Interviewer: The target is a DNA-binding helix-turn-helix protein from Leifsonia aquatica: MARTALTDDERAVGVRLGEALRQRRGIAQLSREGVARDAHISVETLRKAEQGHSPAISFLVLHRICRTLGLSLDALAQTLTEPVEDID

The starting nanobody, numbered sequentially along its chain, is: QVQLVESGGGLVQPRGSLRLSCAASGFTFSEAVMSWYRQAPGKEREMVSTISATGRLTNYSDSVKGRFTISRDNAKNTVYLHMNSLKPEDTAVYYCNAQTDDEQPWGQGTQVTVSS

The predicted pose of the binder on its target:
């Protein structure tokens, strides 16, 4: 999807992905620098993902990050594909 | 049933060494981030060290950096804490913790006492 602006749904996926990664890394108390190094990406790439700006992150990169953090790909995928629920 | 069982604590003299072990069962150990925490009487529980699920990334609190080493053996479902150059302020109950998708189980703790 090069050159196409993100839809609202894609933006929401990016936010959910970023929050899951940031939260799991924070709970594990692992540095962004270390996780980025282990996943073979720049710290800036990881920072953007955690900020919700990378809904199209490659599977290989995501797999590496998730393995480092012990986050199941199945659990993450379920979060990304669930309908948005009304929270009153 | 998820269990974490710490062992290896005891009484040790200052500048001594000790190795703690935490045997895990009931979850996929190789997919979990493992950590050691400690709590001294009257103090809050604090992180000591953590190790990524891959085993390639570690972190240490400033107070133990350079003296303690965390490692894991996924074939034995066990995480270790090698403690060197022990000080009286290292006296605490040491707890093993796992980070999984569904829960963050804790062990029962093992007492480390460094006599002054």
């Amino acid at each position: 999807m090069a050159r196409t602006a993100l839809t609202d749904d894609e933006r929401a996926v990016g936010v959910r992905l970023g929050e899951a990664l940031r939260q799991r890394r924070g709970i594990a108390q692992l540095s962004r620098e270390g996780v980025a190094r282990d996943a073979h990406i720049s710290v800036e790439t990881l920072r953007k993902a955690e900020q919700g700006h990378s809904p199209a992150i490659s599977f290989l990169v995501l797999h590496r990050i998730c393995r480092t953090l012990g986050l199941s790909l199945d659990a993450l995928a379920q979060t990304l594909t669930e309908p948005v629920e009304d929270i009153d | 049933q998820v269990q974490l069982v710490e062992s290896g604590g005891g009484l040790v003299q200052p500048r001594g060494s000790l190795r703690l072990s935490c045997a895990a069962s009931g979850f996929t150990f190789s997919e979990a981030v493992m950590s050691w925490y400690r709590q001294a009487p009257g103090k809050e529980r604090e992180m000591v060290s953590t190790i990524s699920a891959t085993g390639r990334l570690t972190n240490y609190s400033d107070s133990v950096k350079g003296r303690f080493t965390i490692s894991r053996d996924n074939a034995k479902n066990t995480v270790y804490l090698h403690m060197n150059s022990l000080k009286p302020e290292d006296t605490a109950v040491y707890y093993c913790n796992a980070q999984t998708d569904d829960e963050q189980p804790w062990g029962q703790g093992t007492q480390v006492t460094v006599s002054s």

Designer: All structures and effects on binding here are computed, not measured.

Interviewer: What does N59I+D101T do to the binder?

Designer: N59 in CDR2 hydrogen-bonds to the backbone of target Q29. D101 in CDR3 forms a salt bridge with target R24, hydrogen-bonds to S72 and rests against A75. With both replaced, the design is far less likely to bind, by the model, and has no reliable placement. Losing those polar bonds is a plausible cause, though the replacements cannot be judged separately.

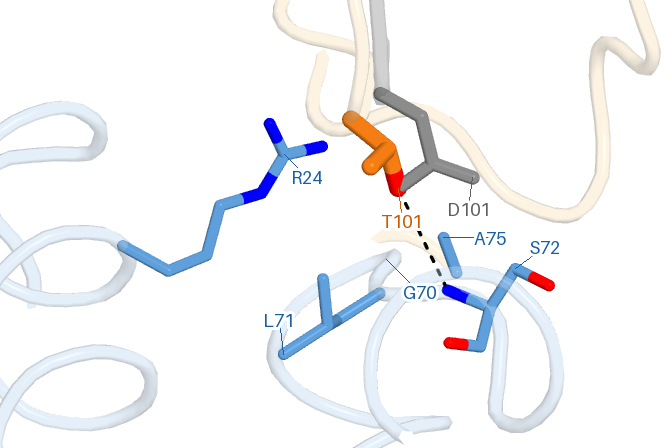
Binder D101T, with the old side chain gray, the new one orange, and target residues including R24, S72 and A75 blue. In every panel, a dashed line is a polar contact in that particular model; some don't hold up in repeat predictions, and the text doesn't count them.

Interviewer: How about T54V+N59K+D101L?

Designer: This also alters T54 in CDR2, which hydrogen-bonds to target D38 and leans on R67. The design badly underperforms the start in silico, and its position is uncertain. Valine and leucine cannot make side-chain hydrogen bonds, and lysine adds length and charge, so any of them could contribute. The start remains the current lead.

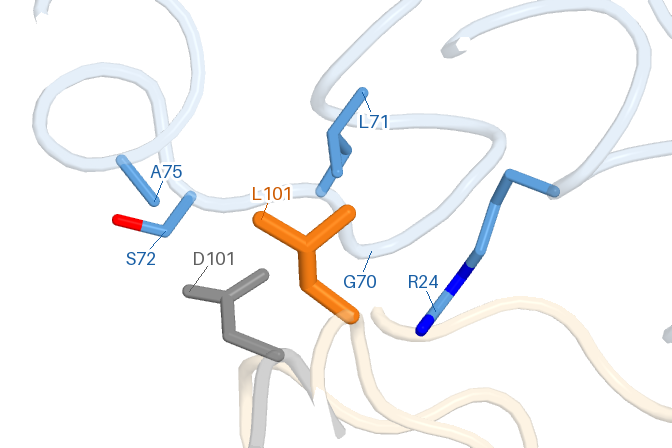
Binder D101L beside target R24, S72 and A75.

Interviewer: What happens with A53P?

Designer: A53 in CDR2 shares a backbone-to-backbone hydrogen bond with target T68. With proline, the modelled interaction gets stronger, and this becomes the current lead. P53 only grazes target R67, T68 and G70, while binder T50 gains contact with target Q29. Binder Y37 and T54 lose their hydrogen bonds to the target, and S52 loosens. The contacts do not explain the gain, but proline may stiffen the loop in a useful shape.

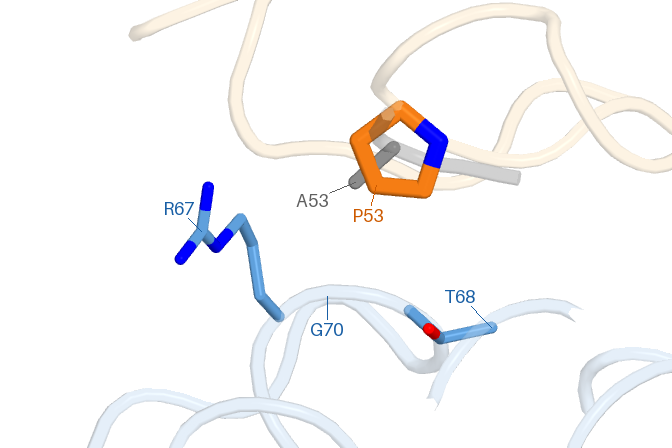
Binder A53P near target R67, T68 and G70.

Interviewer: And adding S52N+Q104N?

Designer: Binder S52 and Q104 just brush target T68 and I27, respectively. The score is essentially level, so neither replacement is kept. N52 hydrogen-bonds to target D38 and the T68 backbone, but N104 has no lasting contact and binder V33 comes away from target L69. Gains and losses may cancel.

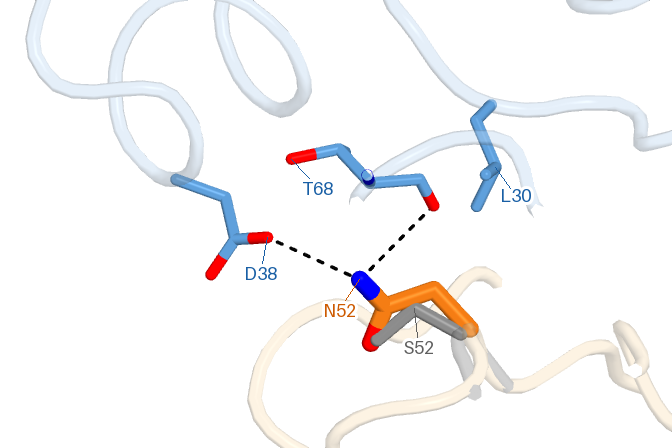
Binder S52N among target L30, D38 and T68.

Interviewer: What does S52G do?

Designer: It removes the side chain that skims target T68, and the design is inferior by the score. G52 makes no consistent contact, and binder T50 no longer rests on target Q29. Glycine may make CDR2 too flexible or leave a small gap.

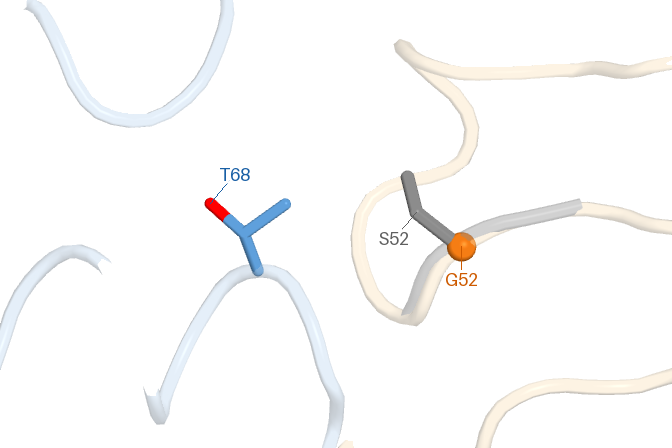
Binder S52G next to target T68.

Interviewer: How does T50S+R56F+D101Y compare?

Designer: Binder T50 hydrogen-bonds to the backbone of target A28 and lies against Q29 and L30. Binder R56 and D101 form salt bridges with target D38 and R24. The modelled interaction gets much weaker. S50 keeps only the hydrogen bond, F56 hardly reaches D38, and Y101 sits against target L71 and S72 with a backbone bond to R24. New contacts elsewhere apparently cannot repay the lost charge pairs and packing.

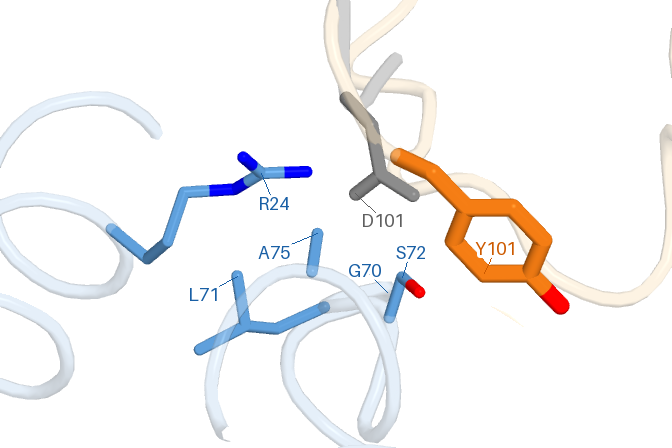
Binder D101Y with target R24, L71 and S72.

Interviewer: What about L57M alone?

Designer: L57 in CDR2 nestles against target L30, G34 and V35. Methionine leaves the design far less likely to bind, by the model, with no dependable bound arrangement. Both residues are hydrophobic, which suggests that this patch needs leucine's compact, branched shape.

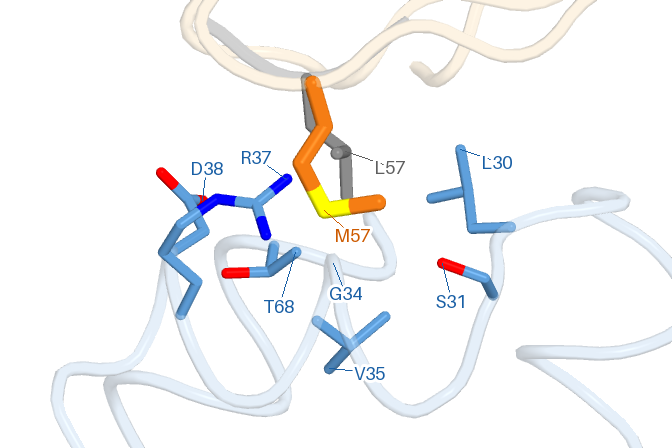
Binder L57M beside target L30, G34 and V35.

Interviewer: And L57D+T100G?

Designer: Along with that leucine, this replaces T100 in CDR3, which lightly touches target R24. The design is far inferior by the score, and the model cannot place it with confidence. Burying a charge on a nonpolar patch is probably costly, and glycine may also loosen CDR3.

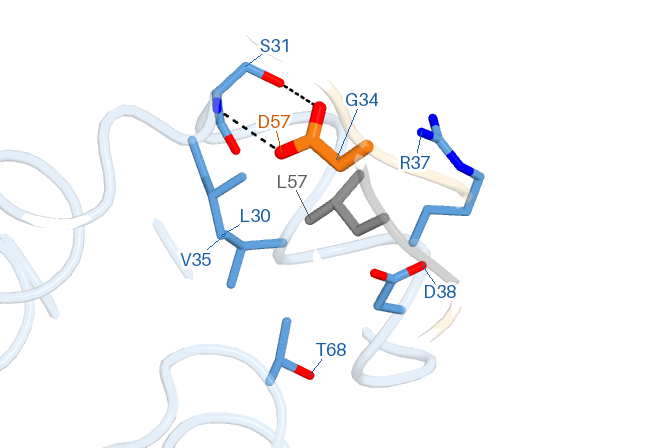
Binder L57D near target L30, G34, V35 and D38.

Interviewer: What comes of L57R+Q104M?

Designer: The same leucine changes, together with Q104 at the edge of target I27. This design underperforms the current lead by a wide margin in silico. No trustworthy complex emerges. Arginine's length and charge probably suit leucine's patch poorly, and the effect of M104 cannot be separated out.

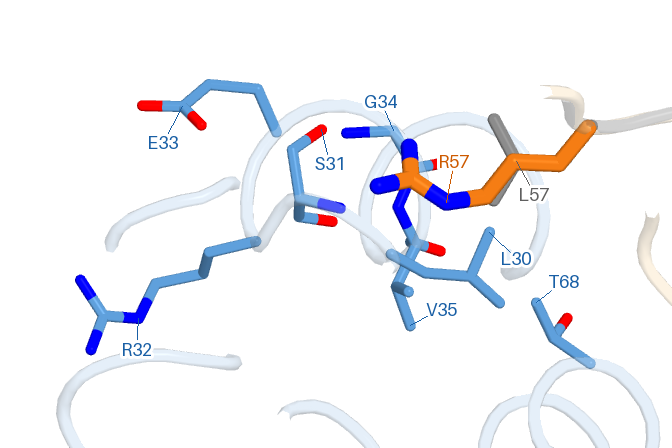
Binder L57R, laid onto the earlier design's pose, with target L30, G34 and V35.

Interviewer: How does V33T+Q104L fare?

Designer: V33 in CDR1 sits against target A28 and L69, while Q104 grazes target I27. The modelled interaction becomes far weaker. T33 hydrogen-bonds to the L69 backbone, L104 finds no stable partner, and packing against target Q29 shifts from binder T50 to N59. A hydroxyl may be a poor trade for valine's nonpolar contact, though either replacement could be responsible.

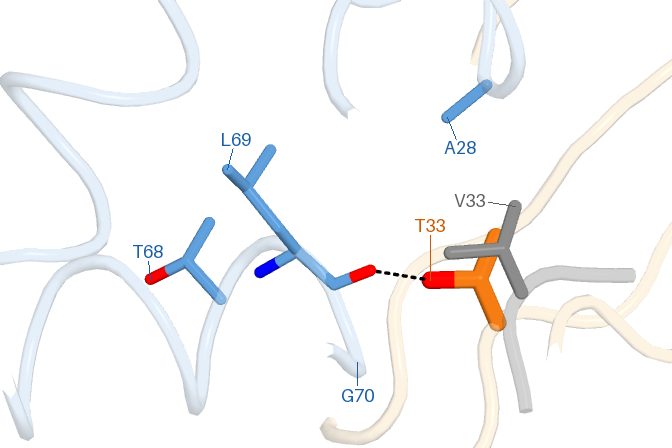
Binder V33T alongside target A28, T68 and L69.

Interviewer: What about N59D by itself?

Designer: N59 hydrogen-bonds to the backbone of target Q29. By the model, the aspartate design is much less likely to bind, and its docking is unresolved. Aspartate is nearly the same size but cannot donate a side-chain hydrogen bond, so losing that donor or adding negative charge is the likely problem.

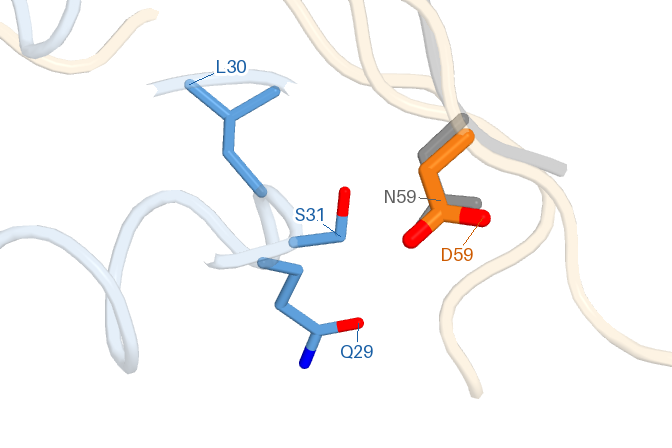
Binder N59D by target Q29, L30 and S31.

Interviewer: What does Q99N+T100L change?

Designer: In CDR3, Q99 lies against target I27 and T100 brushes target R24. The design is superior by the score, so both replacements join A53P in the current lead. N99 gives up the I27 contact and hydrogen-bonds through its backbone to R24, which L100 still only skims. The loop may settle better around that arginine, but neither replacement earns the credit alone.

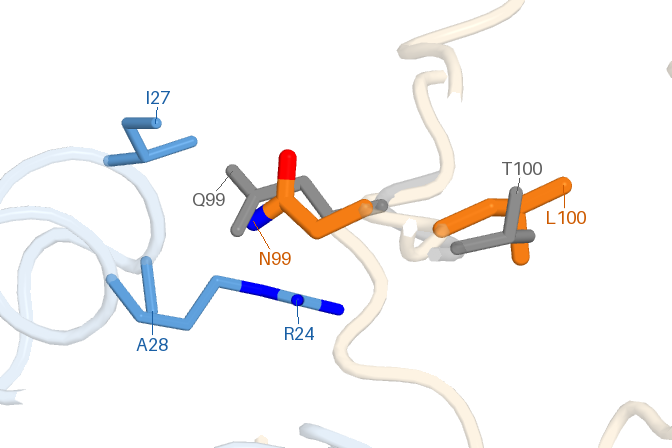
Binder Q99N+T100L with target R24, I27 and A28.

Interviewer: And L57Y+N99F on that background?

Designer: L57 covers target L30, G34 and V35, and N99 has its backbone bond to target R24. In silico, the design underperforms heavily. Y57 meets target G34 and D38 but leaves L30 and V35, while F99 lies across target R24, I27 and A28. Binder L100 and D101 gain contacts, yet D101 loses its salt bridge. The bulky rings may displace interactions worth more than those they add.

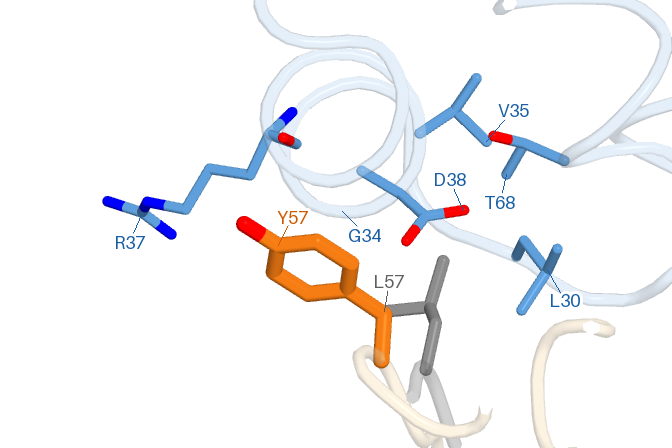
Binder L57Y among target L30, G34, V35 and D38.

Interviewer: How about S52Q+L100A+D101L?

Designer: S52 and L100 make only glancing contact with target T68 and R24, whereas D101 bonds to target R24 and S72. The result is far inferior by the score, without a credible bound position. Losing the aspartate is a reasonable suspect, although two other residues change with it.

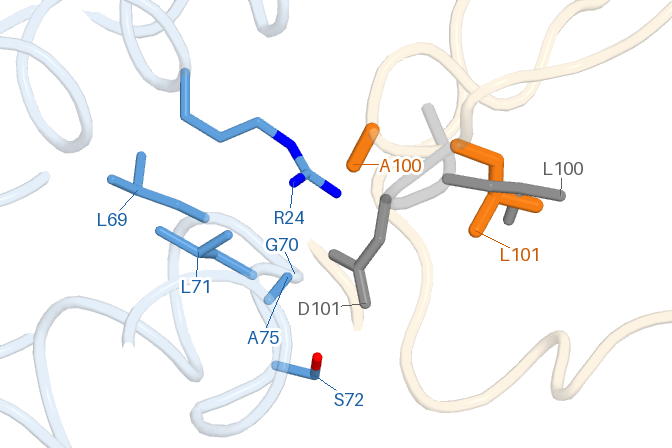
Binder L100A+D101L, laid onto the earlier design's pose, near target R24, S72 and A75.

Interviewer: What is the effect of A32V?

Designer: A32 in CDR1 has no persistent contact with the target. The modelled interaction is about unchanged, and alanine stays. Valine makes no regular contact either, which probably explains the indifference.

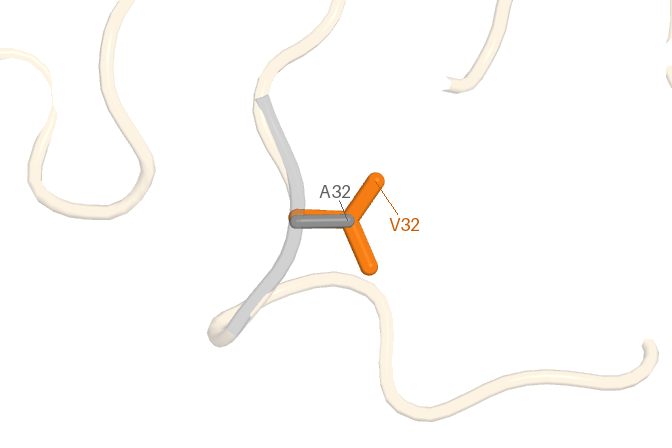
Binder A32V, with no target residue close enough to draw.

Interviewer: And S52A+T54S+Q104M?

Designer: In the current lead, S52 grazes target T68, T54 has no stable contact, and Q104 brushes target I27. The design outperforms it in silico, and all three replacements are kept. A52 lightly touches target L30, D38 and T68, S54 hydrogen-bonds to D38, and M104 settles against I27. Binder L57 also gains contact with D38. Smaller side chains may let CDR2 sit closer while methionine adds nonpolar contact, but their shares are unknown.

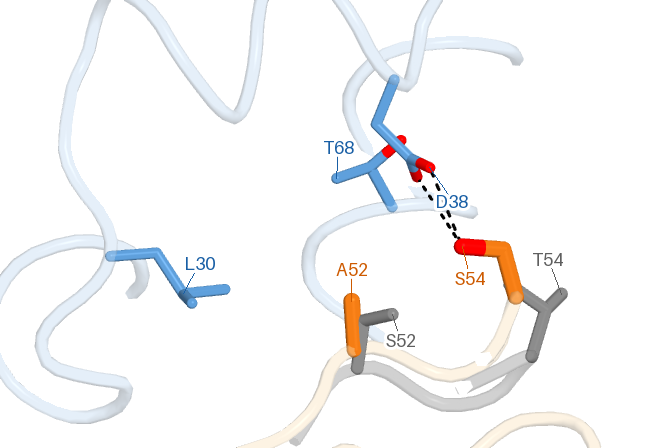
Binder S52A+T54S beside target L30, D38 and T68.

Interviewer: Which design is best overall?

Designer: The one carrying S52A+A53P+T54S+Q99N+T100L+Q104M. By the model, it is far more likely to bind than the start, and its interface is confidently predicted: QVQLVESGGGLVQPRGSLRLSCAASGFTFSEAVMSWYRQAPGKEREMVSTIAPSGRLTNYSDSVKGRFTISRDNAKNTVYLHMNSLKPEDTAVYYCNANLDDEMPWGQGTQVTVSS

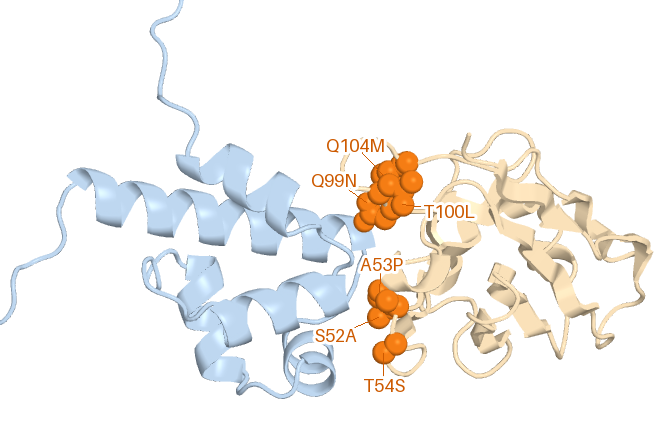
The whole final complex, with the target pale blue, the binder pale orange and side chains that differ from the start as orange spheres.

Interviewer: What does this target want from a binder?

Designer: The predictions favor leucine at binder position 57, against target L30, G34 and V35, and asparagine at 59, bonding to the backbone of target Q29. Even conservative single replacements there are very costly. They also favor aspartate at 101 for target R24 and S72, valine at 33 for target A28 and L69, threonine at 50 for target A28 through L30, and arginine at 56 for target D38, though that evidence comes from combined replacements.

Around this core, proline at binder position 53 helps on its own. N99 with L100 is favored as a pair beside target R24. A small A52, a hydrogen-bonding S54 and a nonpolar M104 are favored as a group, near target D38 and I27. The predictions argue against glycine at 52, charged or aromatic residues at 57, negative charge at 59, and trading the salt bridges for hydrophobic bulk.